Designing a minibinder against a Caballeronia thiol:disulfide interchange protein

The target is a thiol:disulfide interchange protein from Caballeronia, possibly a single domain of it.

Target sequence: MIGLRSLPAAFVISSALLLSGQTATADEEASATQMQGRQIDFASLPLDHAIKTVQGNGRRKLAVFADPYCPYCAALERRLWQVSDVTIYTFLFPILTAESKPMAAAIWCAPERAKAWRAWMLDGRPPARASCDCAPLESNLALAQGLGVRITPTIIVANGELVTGAIRLDDLKSLLTP

Starting binder: GGKMERFQEILKEFLAKLSPEQQEEFHRMFRRFYWRFLDDDDDDDDDDEEMMEILKYVAALFFARNR

Modelled complex:
């Protein structure tokens, strides 16, 4: 329905108090702020453990932690399709459901993993079953833990900023502007 | 923030109620619905909260069809 997002009266204030009400002690707030403002060294990411997708000249870079059953990740993938001159590094991050790991493994093991990822996320076409060394998937889980990444999708911009959620296309383009 | 953590918890609980086949079916149904919704709408993007409302709506449709 076209009017779904235009129905502010149907928008009930949920338990959003948890989202905005985290007024922790100074130590806890400082920890959260430092975690949010922490700049990750993008060059230190194990990019060979990610699915690499190059669009246009690929000059701008970002990384995404994504689960194959996450609708927000699918929306983000569609928005990323519309961005030119970007290299996207997708770290498969199978955390949402028991089916996430076998699907992530099938995508990772596909001969053309970037095409398999998009066929699944954008068109719902499952990859052919294949097996390979899936150690990178376990590495991605450990990497996410070390970075404090717990949400899919999580975007890491080349400047090291972390952003969670399926951010809007305009915001995504702004994040990619040097 | 904490809002996306809550949305993710809701999604995990929803998916846990579905069989593997239903999870794939929902994955396809949500995308077909949402892509069509975006194509028909004057606004071409949603924030995470708007998307959660759409997700809840599609989930309700999914259960109505599978009763």
């Amino acid at each position: 329905m076209i009017g779904l997002r235009s129905l502010p009266a149907a928008f009930v204030i949920s338990s959003a108090l948890l989202l905005s009400g985290q007024t922790a002690t100074a130590d806890e707030e400082a920890s959260a702020t430092q975690m949010q403002g922490r700049q990750i060294d993008f060059a230190s990411l194990p990019l060979d453990h990610a699915i690499k997708t190059v669009q246009g000249n690929g000059r701008r870079k970002l990384a995404v932690f994504a689960d194959p059953y996450c609708p927000y990740c699918a929306a983000l993938e569609r928005r990323l399709w519309q961005v030119s001159d970007v290299t996207i590094y997708t770290f498969l991050f199978p955390i949402l459901t028991a089916e996430s790991k076998p699907m992530a493994a099938a995508i990772w093991c596909a001969p053309e993993r970037a095409k398999a990822w998009r066929a699944w996320m954008l068109d719902g076409r499952p990859p052919a079953r294949a097996s390979c060394d899936c150690a990178p998937l376990e590495s991605n889980l450990a990497l996410a833990q070390g970075l404090g990444v717990r949400i899919t999708p999580t975007i890491i911009v080349a400047n090291g900023e972390l952003v969670t959620g399926a951010i809007r296309l305009d915001d995504l383009k702004s994040l990619l502007t040097p | 923030g904490g809002k996306m953590e809550r949305f993710q918890e809701i999604l995990k609980e929803f998916l846990a109620k579905l069989s593997p086949e239903q999870q794939e079916e929902f994955h396809r149904m949500f995308r077909r619905f949402y892509w069509r919704f975006l194509d028909d709408d004057d606004d071409d993007d949603d924030d995470d909260e708007e998307m959660m409302e759409i997700l809840k709506y599609v989930a309700a449709l999914f259960f109505a069809r599978n009763r």

The site centres on target P71, Y72, A74 and A75, with R78 and R79 further along the same helix. Around them lie L96, T97, the W120 to G124 stretch and R150 to T152. The binder covers this surface with three helices and an acidic loop. Residues numbered above 67 are the target's, and lower ones are the binder's unless marked otherwise.

Every structure and binding effect here is computed, and nothing is measured. Each candidate is compared with its parent, the best design so far. Mutations arrive in groups, so explanations are inferences.

1. Candidate L15F+E50D+M51L, set against the target, shows essentially no change in predicted affinity. In helix 1, F15 keeps target T97 and also reaches Y69 and L96. In helix 3, L51 loses P71, while position 50 makes no lasting contact either way. Gain and loss may cancel, and the starting design remains the parent.

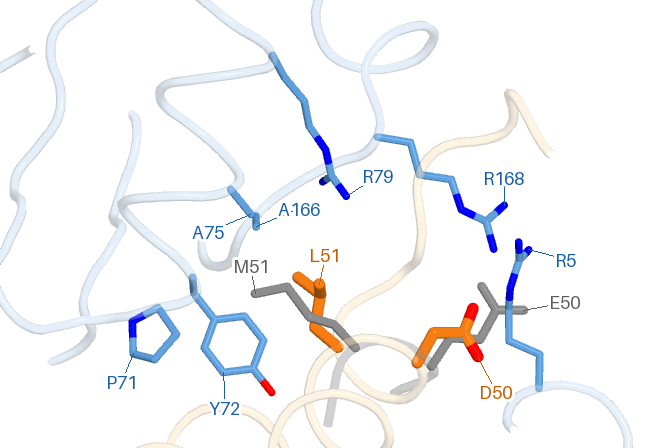
M51L and E50D near target P71, Y72 and A75, with old side chains gray, new ones orange and target residues blue. Dashes in these pictures mark polar contacts in a single prediction; the text goes by what most predictions agree on, which may be fewer bonds.

2. R6E+R31I+W35F is predicted to strengthen binding. In helix 2, I31 trades target A74 and a hydrogen bond to the M121 backbone for contact with D123, keeping L122. F35 still rests on A74, R78 and L122, without tryptophan's hydrogen bonds. Position 6 stays off the interface. Compact nonpolar side chains may suit this patch, and the candidate becomes the parent.

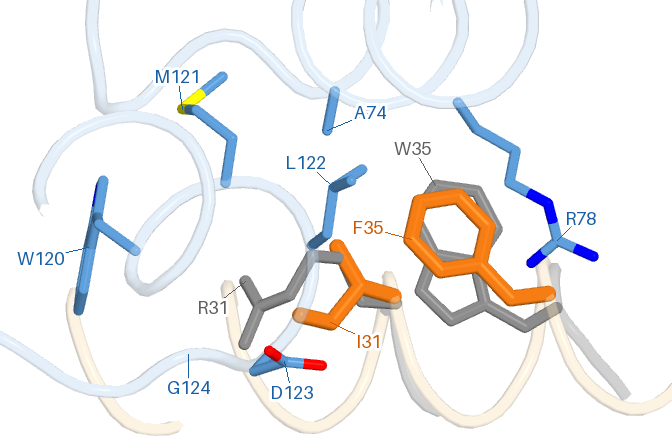
W35F and R31I beside target A74, R78, L122 and D123.

3. Here is how F7I+K12L+F35R+L55R fares: it is predicted to bind far worse. R35 abandons target A74 and L122 and puts a positive charge beside R78. In helix 3, R55 loses the leucine's contacts with P71 and Y72. I7 and L12 keep their partners, but the binder shifts. Repulsion and lost nonpolar packing are likely causes.

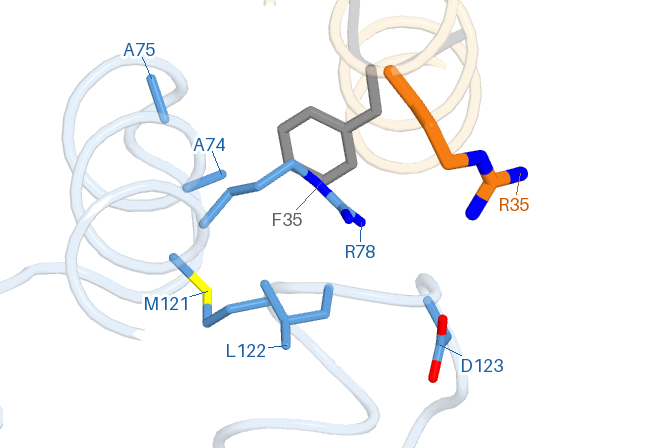
F35R near target A74, R78 and L122.

4. In silico, the affinity of Q23W+F30L+I31L+D46P falls far below the parent's. In helix 2, W23 gains target A98 but loses the hydrogen bond to T97, and L31 swaps L122 for M121. L30 still meets P71, and loop residue P46 keeps a backbone hydrogen bond to R79. The binder moves, and these modest contact changes reveal no clear culprit.

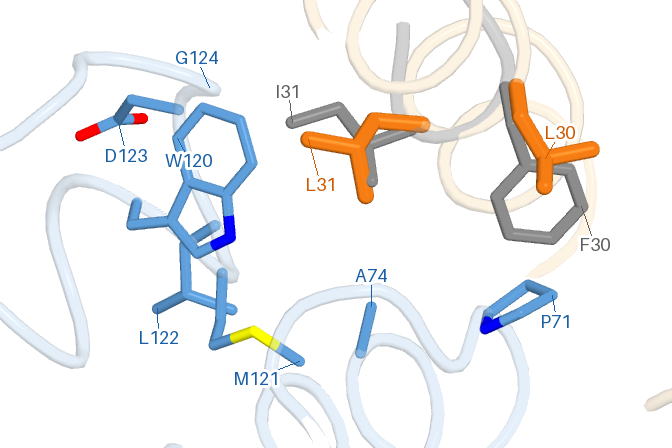
I31L and F30L near target P71, M121, L122 and D123.

5. Carrying L11Y+I31V+D41N+M51F, the design is predicted to be a stronger binder than its parent. F51 keeps target P71, Y72 and A75, where an aromatic ring may fit better than methionine. Y11 holds P71 but releases L96, V31 keeps L122 and D123, and position 41 stays off the interface. As the binder resettles, F7 reaches P71 and R32 hydrogen-bonds to the D123 backbone. All four mutations pass into the new parent.

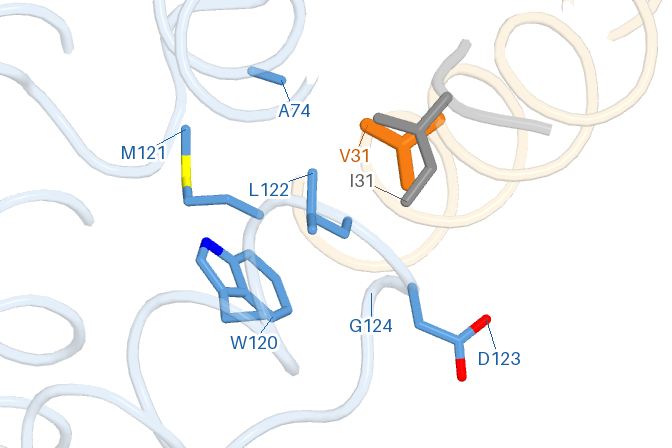
I31V beside target L122 and D123.

6. For M4R+E24A+H27Y, the computed strength of binding shrinks. In helix 1, R4 gains a hydrogen bond to the target T152 backbone but leaves I151 and G165. In helix 2, A24 loses P126, while Y27 reaches Y69 and G124 and moves its hydrogen bond from the backbone of W120 to that of M121. The binder shifts, and Q8 loses L96 and R150, so the new contacts may come at helix 1's expense.

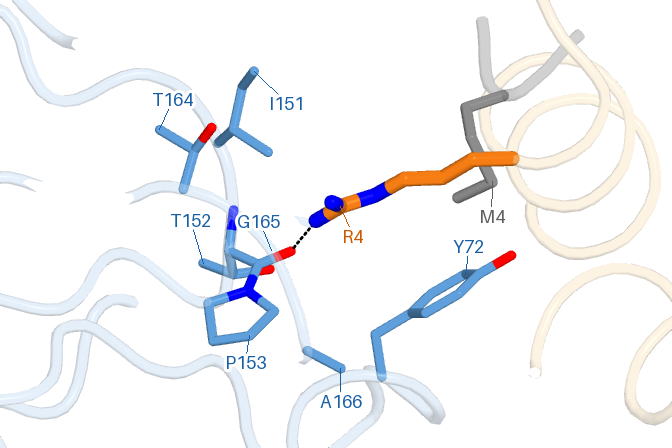
M4R near target Y72, I151, T152 and G165, with the old binder laid onto the new pose.

7. Candidate K12Q+E24A+H27Y shows a loss in predicted affinity. Q12 adds a hydrogen bond to the target L96 backbone. A24 and Y27 behave much as before, and Q8 again loses L96 and R150. Since M4 is intact this time, suspicion falls on the shared E24A+H27Y pair, though its members cannot be separated.

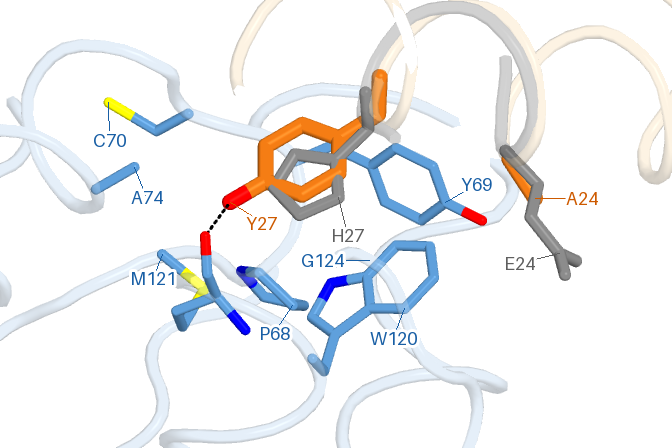
H27Y and E24A near target Y69, W120 and M121.

8. K12R+R28I+D43I+D45K leaves modelled binding about unchanged. In the loop, K45 replaces a salt bridge to target R168 with one to D170, removing a like-charge pairing but losing L169. I43 loses its backbone hydrogen bond to R78. I28 trades a hydrogen bond to G124 for packing on W120 and P126, and R12 bonds to the I95 backbone. These exchanges seem to balance, and the parent stays.

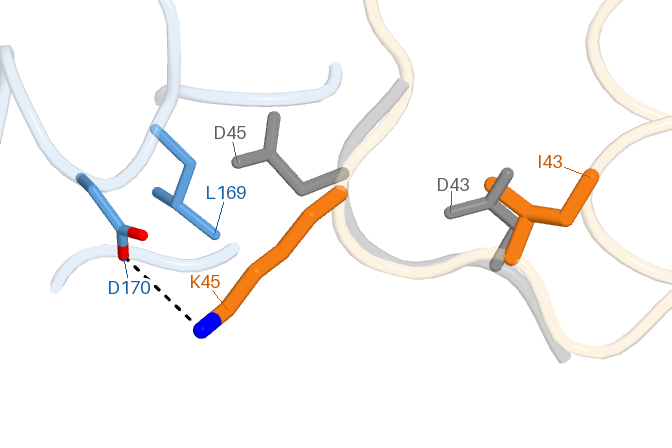
D45K and D43I with target L169 and D170, the old binder laid onto the new pose.

9. Here is the verdict on Q8M+D43W+D44E+D46G: it is expected to bind about the same. M8 gives up hydrogen bonds to the target R150 and T152 backbone and lies against Y72 and L96. W43 and G46 only graze R78 and R79, losing a hydrogen bond and a salt bridge, while the E44 backbone bonds to R78 and Q82. New packing may offset the lost polar contacts.

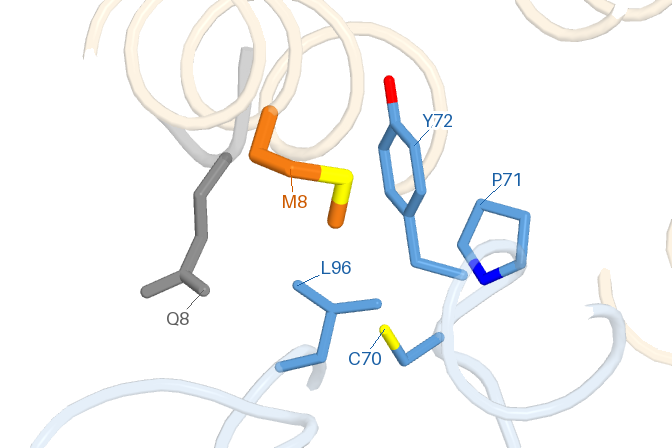
Q8M near target Y72 and L96, with the old binder laid onto the new pose.

10. In silico, the affinity of K12E+R32Y+Y34F declines steeply relative to the parent. In helix 2, Y32 loses arginine's salt bridge and hydrogen bond to target D123 and finds no replacement. E12 still touches L96 and F34 settles on A75, but F35 slips off A74 and A75. Losing the D123 pairing is a plausible cause, though it is not tested alone.

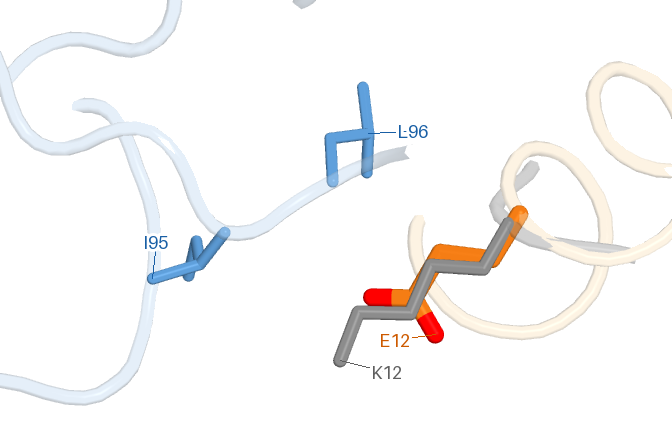
K12E beside target I95 and L96.

11. Carrying E5Y+Q23N+F35Y+D46A, the binder is predicted to be much like its parent. Y5 keeps target I151 and adds the target's E28. The shorter N23 loses T97, Y35 retains only R78, and A46 replaces the R79 salt bridge with a backbone hydrogen bond. H27 and V31 gain contacts, which may compensate.

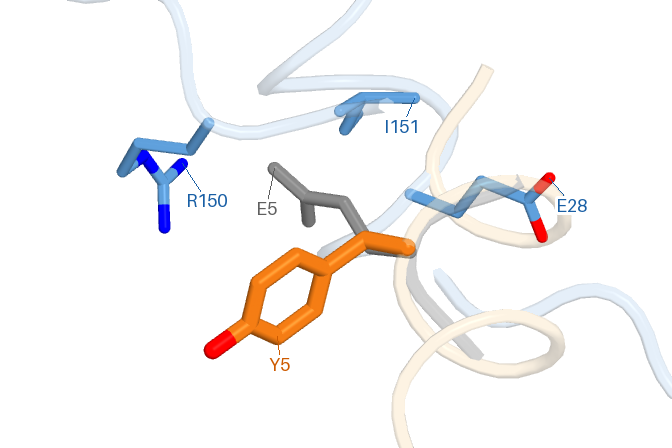
E5Y near target E28 and I151, with the old binder laid onto the new pose.

12. For M4R+Q23N+F51H, the predicted strength of binding shrinks sharply. R4 leaves target Y72 and I151, the more polar H51 loses A75, and N23 exchanges T97 for E99. Since Q23N also appears in the neutral candidate 11, added polarity at positions 4 and 51 looks the likelier cause.

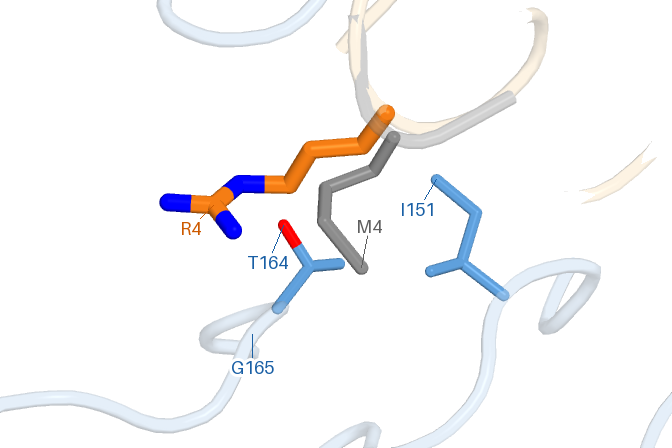
M4R near target I151 and G165, with the old binder laid onto the new pose.

13. Candidate Q8N+K12V+P20K+R28I shows no clear change in computed affinity. N8 keeps target L96, I151 and the hydrogen bond to T152, losing R150. V12 and K20 retain L96 and E99, and I28 again trades its G124 hydrogen bond for W120 packing. Most partners survive, which may explain the tolerance.

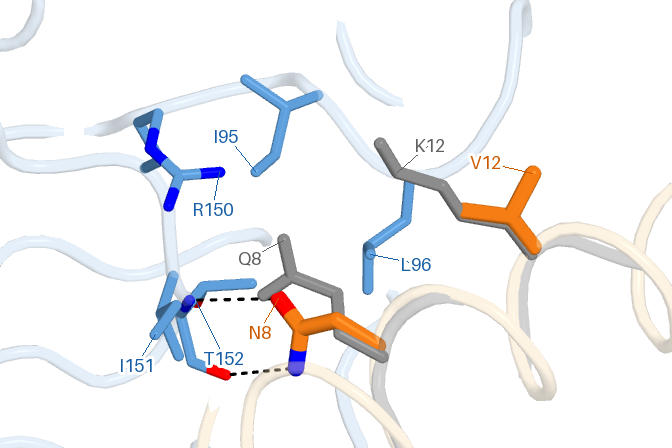
Q8N and K12V near target L96, I151 and T152, with the old binder laid onto the new pose.

14. Q8L+K12R+Q23S+F51M is predicted to leave binding roughly as it is. L8 replaces hydrogen bonds with broader packing on target C70, Y72, L96 and I151, and R12 keeps L96. S23 loses T97, and M51 retains only Y72. As in candidate 9, a nonpolar side chain seems workable at position 8.

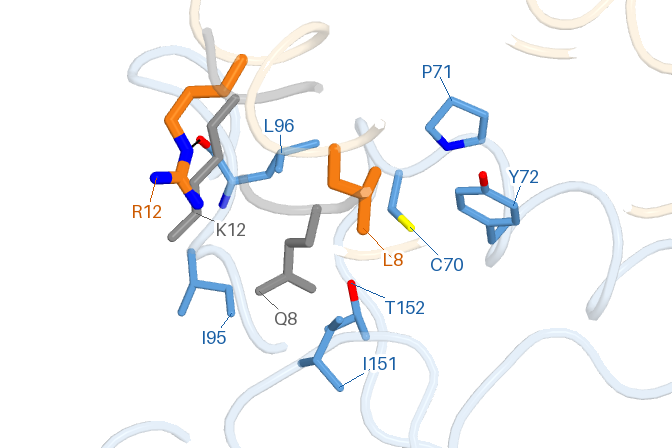
Q8L and K12R near target C70, Y72, L96 and I151.

15. Here is how E5L+L15R+D44S fares: it is expected to bind far worse. R15 moves from target T97 to Y69, L5 only brushes I151, and S44 loses Q82. The binder shifts, pulling Q8 from L96 and R150, and Q23 out of its packing on T97. A charge at position 15 may unsettle this region.

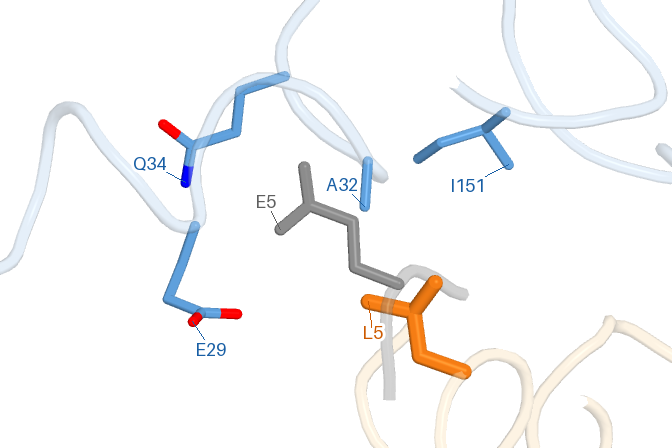
E5L near target Q34 and I151.

16. In silico, the affinity of E5W+Y11E+Y34F+D45E drops far below the parent's. E11 puts a negative charge against target P71 and Y72, a probable cost on that largely nonpolar surface. E45 loses the R168 salt bridge and the hydrogen bonds to L169 and D170. W5 scarcely reaches I151, and F34 makes no lasting contact.

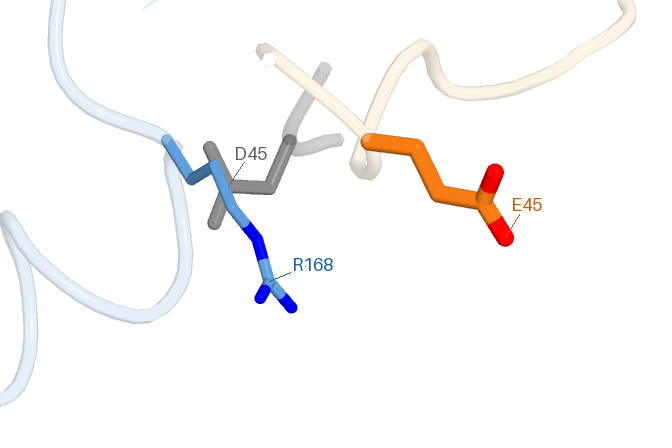
D45E beside target R168.

The best design overall is candidate 5, which carries R6E+L11Y+R31V+W35F+D41N+M51F. It is predicted to bind far better than the start, with a confidently modelled interface.

Final binder: GGKMEEFQEIYKEFLAKLSPEQQEEFHRMFVRFYFRFLDDNDDDDDDDEEFMEILKYVAALFFARNR

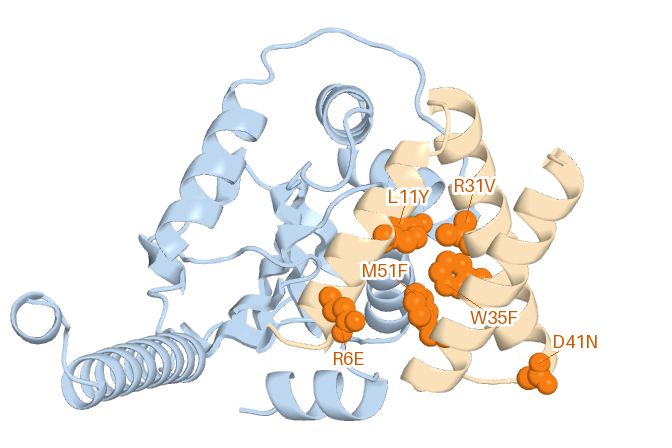
The final complex, with the target pale blue, the binder pale orange and side chains that differ from the start as orange spheres.

The predictions favor nonpolar or aromatic side chains around target P71 and Y72, supplied by binder M4, F7, Y11, F30, F51, M52 and L55. They also favor a compact nonpolar residue at 31 against L122 and phenylalanine at 35 beside A74 and R78. Around this core, the favored design pairs R32 with D123, D39 with R78, and H27 with the W120 backbone. Position 8 accepts either an amide or a nonpolar side chain, and the acidic loop tolerates several changes.

The predictions argue against charge at positions 4, 11, 15, 35 and 55, histidine at 51, tyrosine at 32, and the E24A+H27Y pair. Each of these warnings rests on mutations made in combination.